# A nanobody against a VapC9 PIN-like protein

The starting design was a nanobody set against a largely helical face of its target, a VapC9 PIN-like domain-containing protein from *Candidatus* Micrarchaeota. All structures and changes in binding described here were computed, not measured in the laboratory.

Target sequence: MLEAVLDTNFLMLAHQFHVDIFGELRELLGGYKAVTCEGVIRELQRLSLEKGDDSAAARYALKMLKMREVEVKSNAGEVDEWILEYCAKKGAVACTVDKELVEKLKKEGVRVVVLRGKSRLQLA

Starting nanobody: QVQLVESGGGLVQPGRSLRLSCAASGYPVDLYWNAWYRQAPGKQRELVASIDFLGKLNYADSVKGRFTISRDNGKNTVYLQMNSLKPEDTAVYYCNVGEKMYWGQGTQVTVSS

Folding the sequences together gives this model.
């Protein structure tokens, strides 16, 4: 089954832009399994406990991950590097809005989903 | 406002049990990594037990089989059940959320004859 790997800022888009990211991914990808890693969980937890504009979005993202039972993988090292290696090795789709990470993913032949205004598919 | 309040510490004889509570406010305990640490005089604070976002448990080797971490989401409280207490368990016990972000005030546990 195709896996879609969710990064921190992508997950926060649901609250920030009032977008059903899981529904949009279903329409874009068809059958897929949502996946993230422990590093993303920790980053969301940190953001949700800090004061700031991202706190509400981060908490909403954590609730979505729990409610949707998104699979959480262990990661060694940095989140961005894990995403790159995992997606390249597994043939998974990466879901990120970090332009630097998108460039690295494209170099590895990984398909990337970004969200701009309305959901937009971006193939590598 | 994040607040963590520990309770349940005290003076007990070796072999007895204590249950520590960490009442949390400002966040739901089931969405976070929650941990108990302890610090004996002159020593560094050390991880005792943790429960993560997925409910995965982890224990220091020195307490495995004797201590149990749990949480009650309805009461928004994290517990540490400490059985078969030993003098070397004597310490101030702290609950923690967000790794280093928030700590409780600590509760003293003293195990002595």
């Amino acid at each position: 089954m195709l896996e879609a790997v969710l990064d921190t800022n992508f997950l926060m888009l649901a609250h920030q832009f009032h977008v059903d990211i899981f529904g949009e991914l279903r329409e874009l990808l068809g059958g897929y399994k949502a996946v993230t890693c422990e590093g993303v969980i920790r980053e969301l937890q940190r953001l949700s406990l800090e004061k700031g504009d991202d706190s509400a979005a981060a908490r909403y993202a954590l609730k979505m991950l729990k409610m949707r039972e998104v699979e959480v993988k262990s990661n060694a090292g940095e989140v961005d590097e894990w995403i790159l290696e995992y997606c390249a090795k597994k043939g998974a789709v990466a879901c990120t809005v970090d332009k630097e990470l998108v460039e690295k993913l494209k170099k590895e032949g990984v398909r990337v989903v970004v969200l701009r205004g309305k959901s937009r598919l971006q193939l590598a | 406002q994040v607040q963590l309040v520990e309770s349940g510490g005290g003076l007990v004889q070796p072999g007895r049990s204590l249950r520590l509570s960490c009442a949390a406010s400002g966040y739901p305990v089931d969405l976070y990594w929650n941990a108990w640490y302890r610090q004996a005089p002159g020593k560094q604070r050390e991880l005792v037990a943790s429960i993560d976002f997925l409910g995965k448990l982890n224990y220091a080797d020195s307490v495995k089989g004797r201590f149990t971490i749990s949480r009650d989401n309805g009461k928004n409280t994290v517990y540490l059940q400490m059985n078969s207490l030993k003098p070397e368990d004597t310490a101030v016990y702290y609950c923690n959320v967000g790794e280093k972000m928030y700590w409780g005030q600590g509760t003293q546990v003293t195990v002595s004859s």

Residues are numbered sequentially along each chain, not by an antibody scheme. In CDR1 of the binder, Leu31 and Tyr32 lay against the target's Gln45 and Leu62. Phe53 of CDR2 rested on the target's Ile41, Leu62, Leu65 and Lys66, while Met101 and Tyr102 of CDR3 met its Leu49. Each design was compared with the reference, the best design up to that point.

## G26D, L54V and G98N

The binder's Gly26 (CDR1) made a backbone hydrogen bond to the target's Arg59, Leu54 (CDR2) touched Val72, and Gly98 (CDR3) grazed Leu49. Substituting all three increased predicted binding, and this design became the reference. Asp26 and Val54 kept the old contacts, Asn98 settled against the target's Gln45 and Leu49, and the binder's Phe53 reached Val72. The side chain added at 98 may have filled unused space, although no substitution was tested alone.

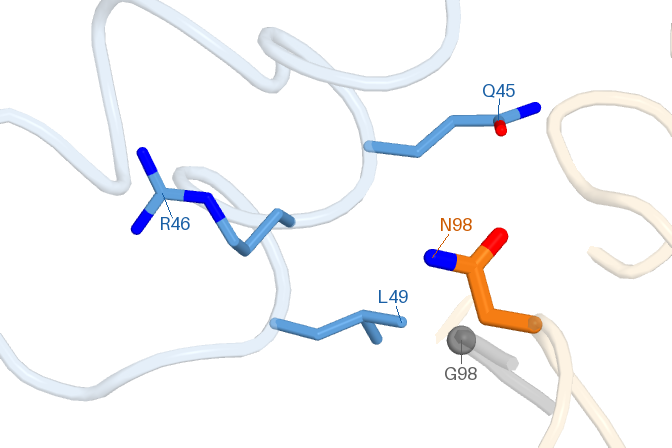
G98N beside the target's Gln45, Arg46 and Leu49, with the old side chain gray, the new one orange and target residues blue. Dashes in these pictures mark polar contacts in a single prediction; only those that persist from model to model count as bonds in the text.

## Y27N and N98S

The binder's Tyr27 (CDR1) lay on the target's Leu49, and Asn98 on Gln45 and Leu49. After both substitutions, the binder was predicted to hold more loosely than the reference. Asn27 kept Leu49 and hydrogen-bonded to Arg59, but the binder's Asp26, Pro28 and Tyr32 lost that arginine, and Ser98 only brushed Leu49. The smaller side chains probably covered the helix less well.

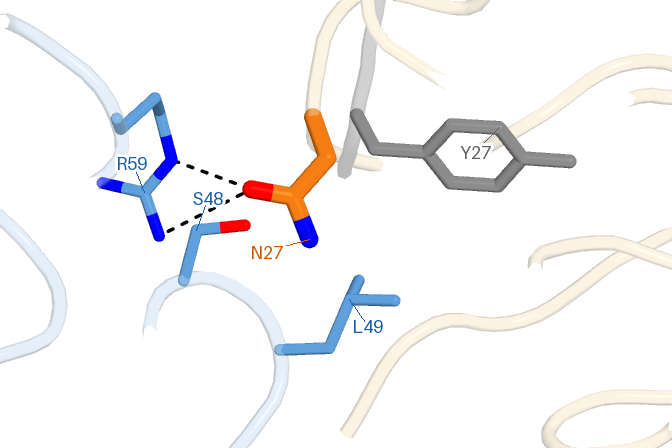
Y27N near the target's Ser48, Leu49 and Arg59.

## Y32W and V54F

The binder's Tyr32 packed against the target's Gln45, Leu49 and Leu62 and hydrogen-bonded to Ser48 and Arg59, while Val54 touched Val72. Enlarging both amounted to a large downgrade in predicted binding. Trp32 retained only Leu49, and although Phe54 kept Val72, the neighboring Phe53 lost Leu65. The indole may have fitted poorly where the tyrosine sat, but Phe54 could share the blame.

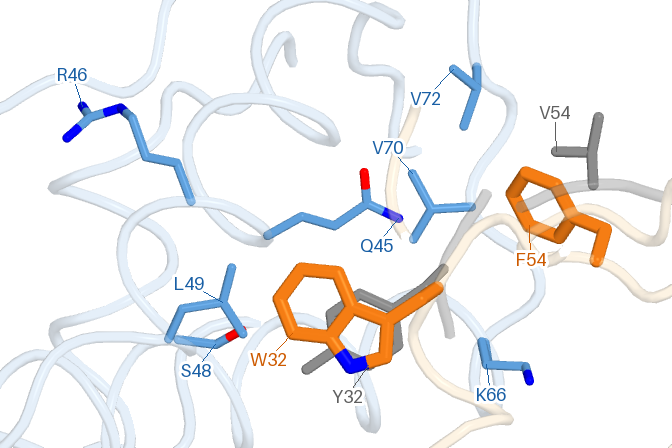
Y32W and V54F with the target's Gln45, Ser48, Leu49 and Val72.

## N98D

The binder's Asn98 rested on the target's Gln45 and Leu49. The predicted effect of making it aspartate was unfavorable. Asp98 found no stable partner, and hydrogen bonds from the binder's Tyr32 to Arg59 and Tyr102 to the Leu49 backbone disappeared. Since the two side chains are similar in size, the cost of shielding a charge from water is a likely explanation.

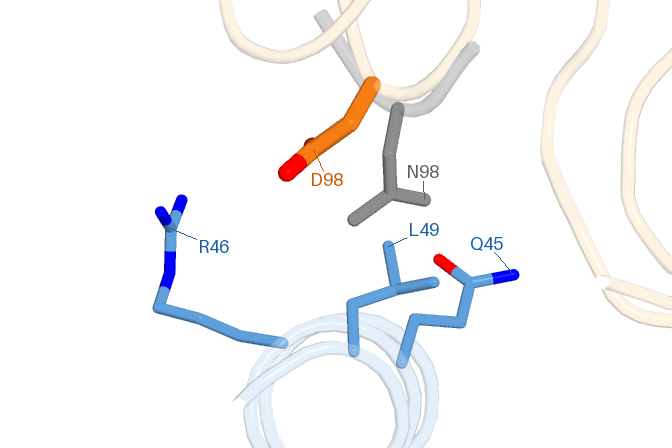
N98D beside the target's Gln45, Arg46 and Leu49.

## P28E and W33N

In CDR1, Pro28 leaned on the target's Arg59 and Trp33 scarcely reached Gln45. Predicted binding rose with these substitutions, and both were carried forward. Glu28 formed a salt bridge with the target's Lys63, while Asn33 remained peripheral. The binder's Asn98 gained a hydrogen bond to Gln45, though Asp26 and Tyr32 lost theirs to Arg59. An acid suits this basic patch, but the gain belongs to the pair.

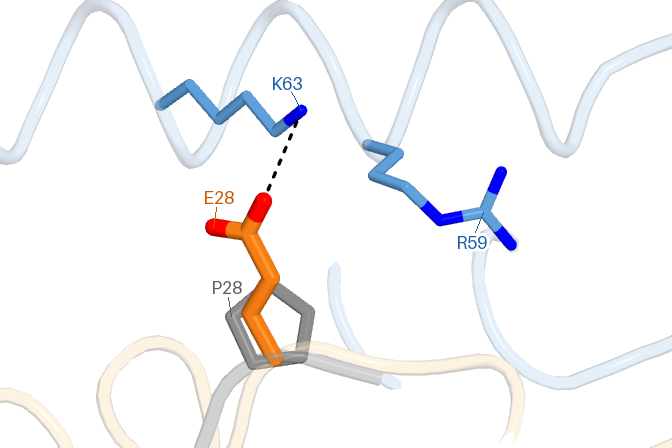
P28E with the target's Arg59 and Lys63.

## Y27N, Y32R and F53L

The binder's Tyr27 touched the target's Leu49, Tyr32 bridged Gln45, Ser48, Leu49 and Leu62, and Phe53 spanned Ile41, Leu62, Leu65, Lys66 and Val72. With all three replaced, the modelled hold was far looser than the reference's. No reliable placement of the binder emerged, so new contacts could not be read. Losing these aromatic rings together plausibly removed much of the hydrophobic interface.

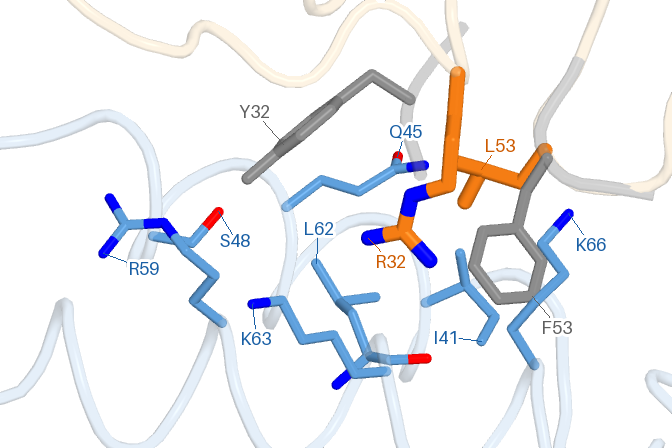
F53L and Y32R, laid onto the earlier design's pose, near the target's Ile41, Gln45, Ser48 and Leu62.

## N33S and F53N

The binder's Asn33 grazed the target's Gln45, whereas Phe53 covered the nonpolar patch around Ile41 and Leu65. Substituting both was a major predicted downgrade. Ser33 stayed marginal, Asn53 made only glancing contacts, and the binder's Val54 lost Val72. A new salt bridge from its Asp30 to Lys66 did not compensate. F53N is the likelier cause, since a small amide replaces little of a phenyl ring's surface.

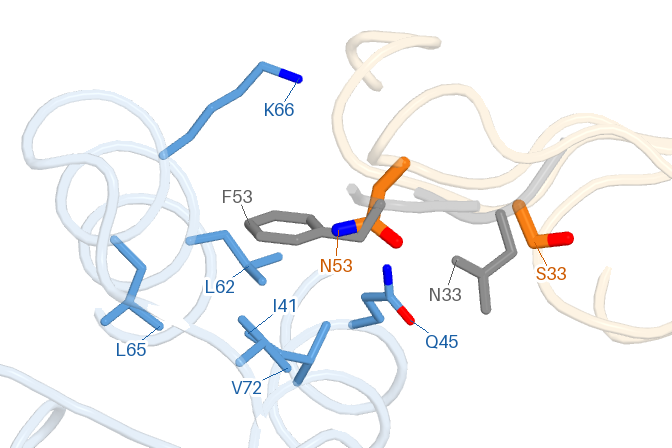
F53N and N33S with the target's Ile41, Gln45, Leu62 and Leu65.

## L31H

The binder's Leu31 sat against the target's Leu62, Lys63 and Lys66, with its backbone hydrogen-bonded to Gln45. Histidine here had an unfavorable predicted effect. His31 preserved these contacts, but the binder's Glu28 lost its salt bridge to Lys63. A polar ring may suit the leucine and the lysines' hydrocarbon stems less well.

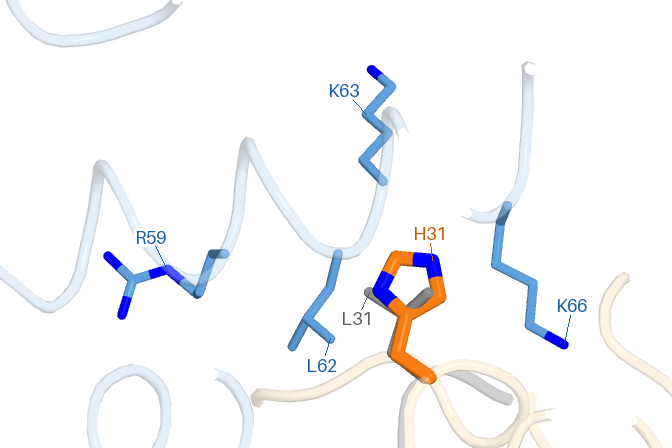
L31H among the target's Leu62, Lys63 and Lys66.

## E99Y

Glu99, in the binder's CDR3, had no lasting contact with the target. Changing it to tyrosine increased predicted binding and gave a new reference. Tyr99 packed against the target's Arg42, although the binder's Asn98 lost its hydrogen bond to Gln45. An aromatic face can lie along an arginine side chain, which probably extended the interface.

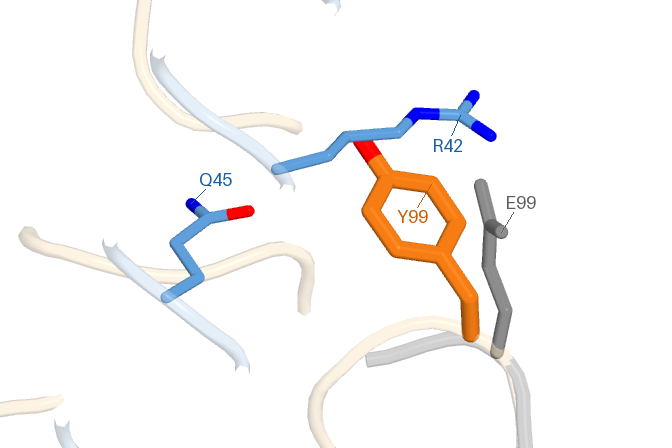
E99Y beside the target's Arg42 and Gln45.

## D26G, Y32F and N98V

The binder's Asp26 was again bonded through its backbone to the target's Arg59, Tyr32 occupied its site by Ser48, and Asn98 lay on Gln45 and Leu49. The substituted binder was expected to hold less tightly than the reference. Gly26 and Val98 merely skimmed Leu49, Phe32 lost Ser48 and Leu62, and the binder's Tyr99 left Arg42. The missing hydroxyl accounts for the lost Ser48 bond, but its share of the decline is unknown.

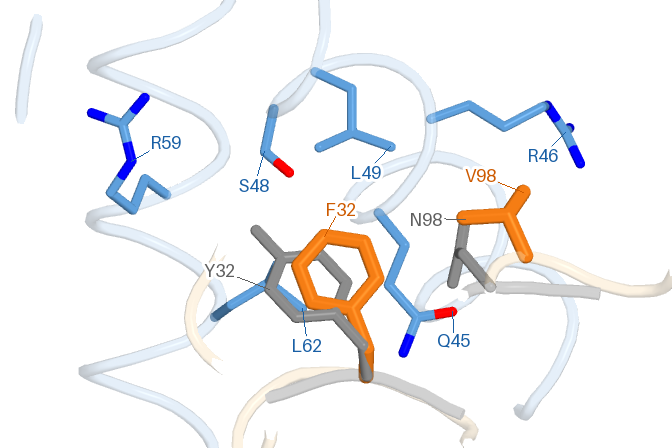
Y32F and N98V with the target's Gln45, Ser48, Leu49 and Leu62.

## Y32T and F53K

The binder's Tyr32 and Phe53 both touched the target's Leu62, one reaching toward Leu49 and the other toward Ile41. Replacing them was a severe downgrade in modelled binding, and the complex could not be placed with confidence. Threonine was presumably too short, while lysine would bring positive charge to a nonpolar patch bordered by the target's Lys66.

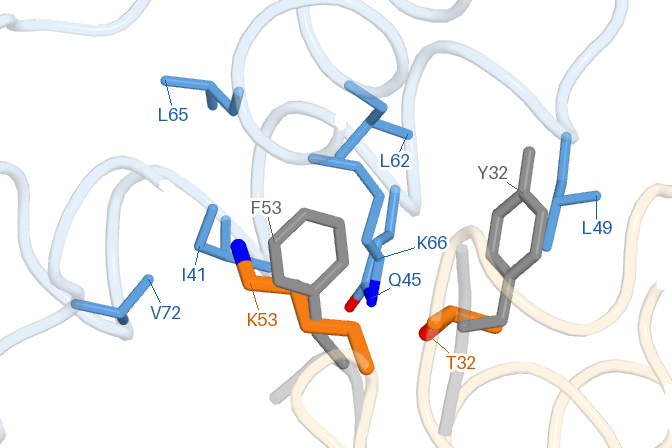
F53K and Y32T, laid onto the earlier design's pose, near the target's Ile41, Leu49, Leu62 and Lys66.

## Y99N

The binder's Tyr99 lay along the target's Arg42. The computed effect of asparagine on binding was unfavorable. Asn99 hardly reached the arginine and the other contacts were unchanged, suggesting that the ring's broad surface mattered.

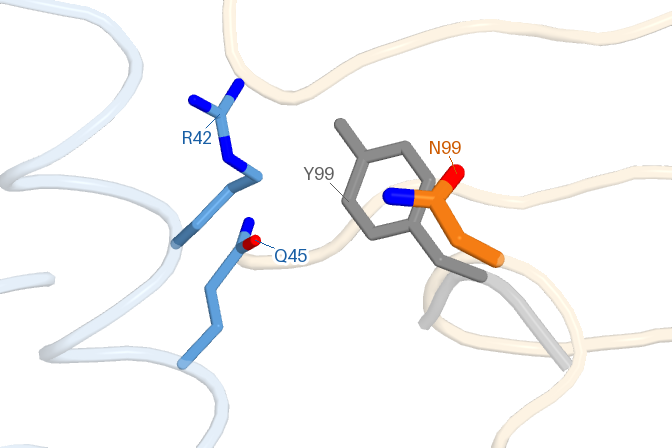
Y99N beside the target's Arg42 and Gln45.

## Y32H, F53H and Y102K

The binder's Tyr32 and Phe53 flanked the target's Leu62, and Tyr102 packed on Leu49 while hydrogen-bonding to its backbone. Predicted binding fell sharply when all three were substituted. His32 lost Ser48 and Leu62, and Lys102 had little contact with Leu49. His53 gained a hydrogen bond to the target's Glu38 but gave up packing on Leu62, Leu65 and Lys66, apparently a poor exchange.

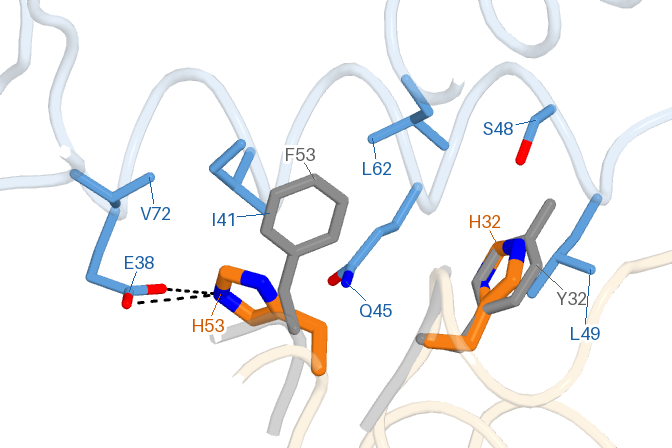
F53H and Y32H with the target's Glu38, Ile41, Ser48 and Leu62.

## Y32H

Here only the binder's Tyr32, which touched the target's Gln45, Ser48, Leu49 and Leu62, was changed. The binder was predicted to grip more loosely than the reference. His32 kept Gln45 and Leu49 but seemed too short to reach the others. The decline was smaller than with F53H and Y102K added, implying that one or both carried a further cost.

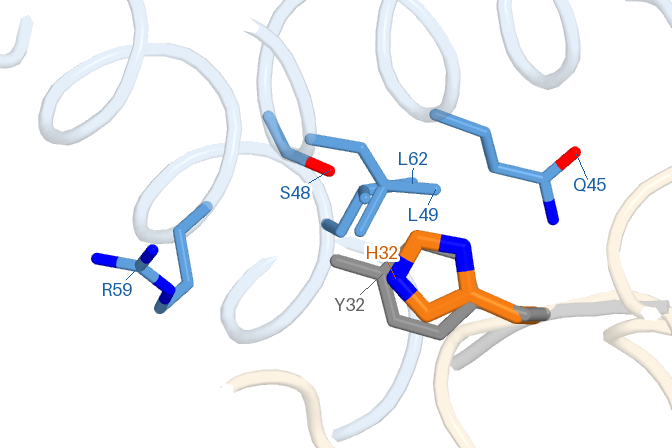
Y32H among the target's Gln45, Ser48, Leu49 and Leu62.

## Y32N, Y99R and Y102N

These binder tyrosines met the target around Ser48 (Tyr32), Arg42 (Tyr99) and Leu49 (Tyr102). Exchanging them was a large predicted downgrade. Asn32 only brushed Gln45 and Ser48, and neither Arg99 nor Asn102 held a steady contact. Lost aromatic surface probably contributed, perhaps with repulsion between Arg99 and the target's Arg42.

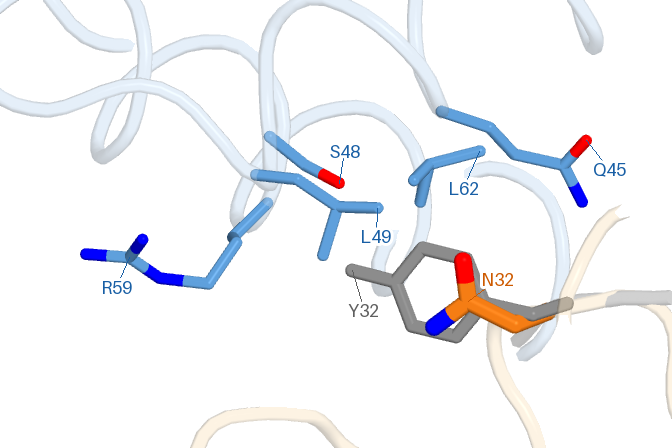
Y32N near the target's Gln45, Ser48, Leu49 and Leu62.

## Y99D

This substitution placed an acid where the binder's Tyr99 had packed on the target's Arg42. Its predicted effect was unfavorable. Like the original glutamate, Asp99 found no stable partner, and the binder's Met101 lost the target's Glu50. Opposite charge evidently did not replace packing here.

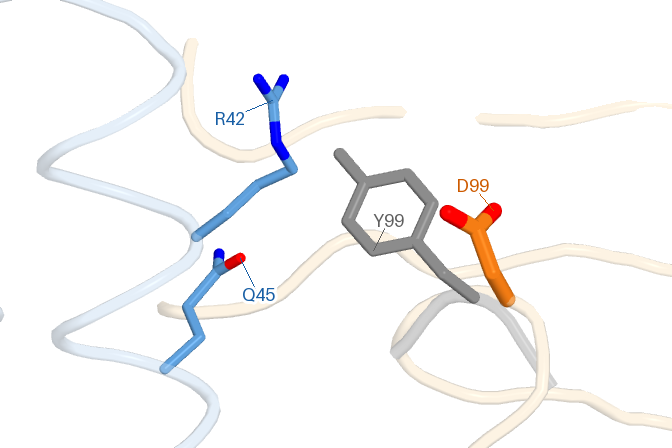
Y99D beside the target's Arg42 and Gln45.

## Y99R and Y102F

The binder's Tyr99 covered the target's Arg42, and Tyr102 both touched Leu49 and bonded to its backbone. Substituting the pair greatly decreased predicted binding. Arg99 made no lasting contact, and Phe102 kept the packing without the hydrogen bond. Charge repulsion and the missing hydroxyl may both have mattered, but they were not separated.

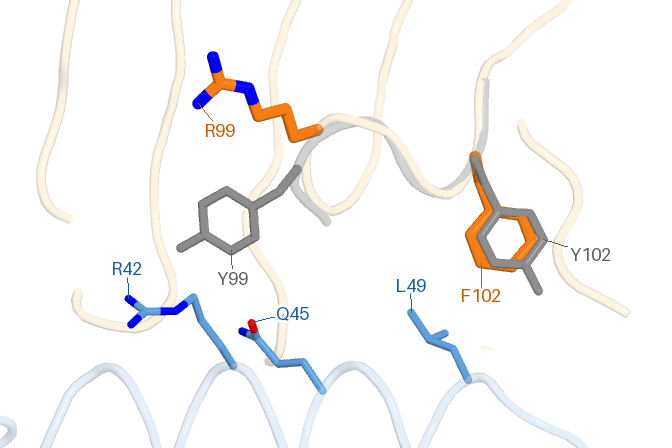
Y102F and Y99R with the target's Arg42, Gln45 and Leu49.

## What the predictions favor

The best design carried G26D, P28E, W33N, L54V, G98N and E99Y. It was predicted to bind far better than the start, with a confidently modelled interface.

Final nanobody: QVQLVESGGGLVQPGRSLRLSCAASDYEVDLYNNAWYRQAPGKQRELVASIDFVGKLNYADSVKGRFTISRDNGKNTVYLQMNSLKPEDTAVYYCNVNYKMYWGQGTQVTVSS

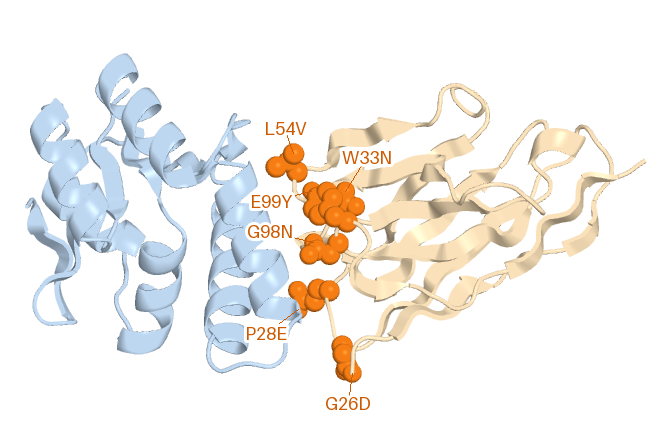
The final complex, with the target pale blue, the binder pale orange and side chains that differ from the start as orange spheres.

The predictions favor an aromatic core on the binder: Tyr32, which packs between the target's Leu49 and Leu62 and bonds to Ser48, and Phe53 on the patch around Ile41 and Leu65. Tyr102 against Leu49 also appears valuable, although it, like Phe53, was only changed alongside other residues. Around this core, they favor leucine at binder position 31, a neutral amide at 98 and tyrosine at 99 to cover the target's Arg42. An acid at 28, facing the target's Lys63, probably helps.

They argue against shrinking these aromatics or making them more polar, against enlarging 32 and 54 together, and against an acid at 98 or either charge at 99. On this target, a new polar contact generally did not repay the loss of close packing.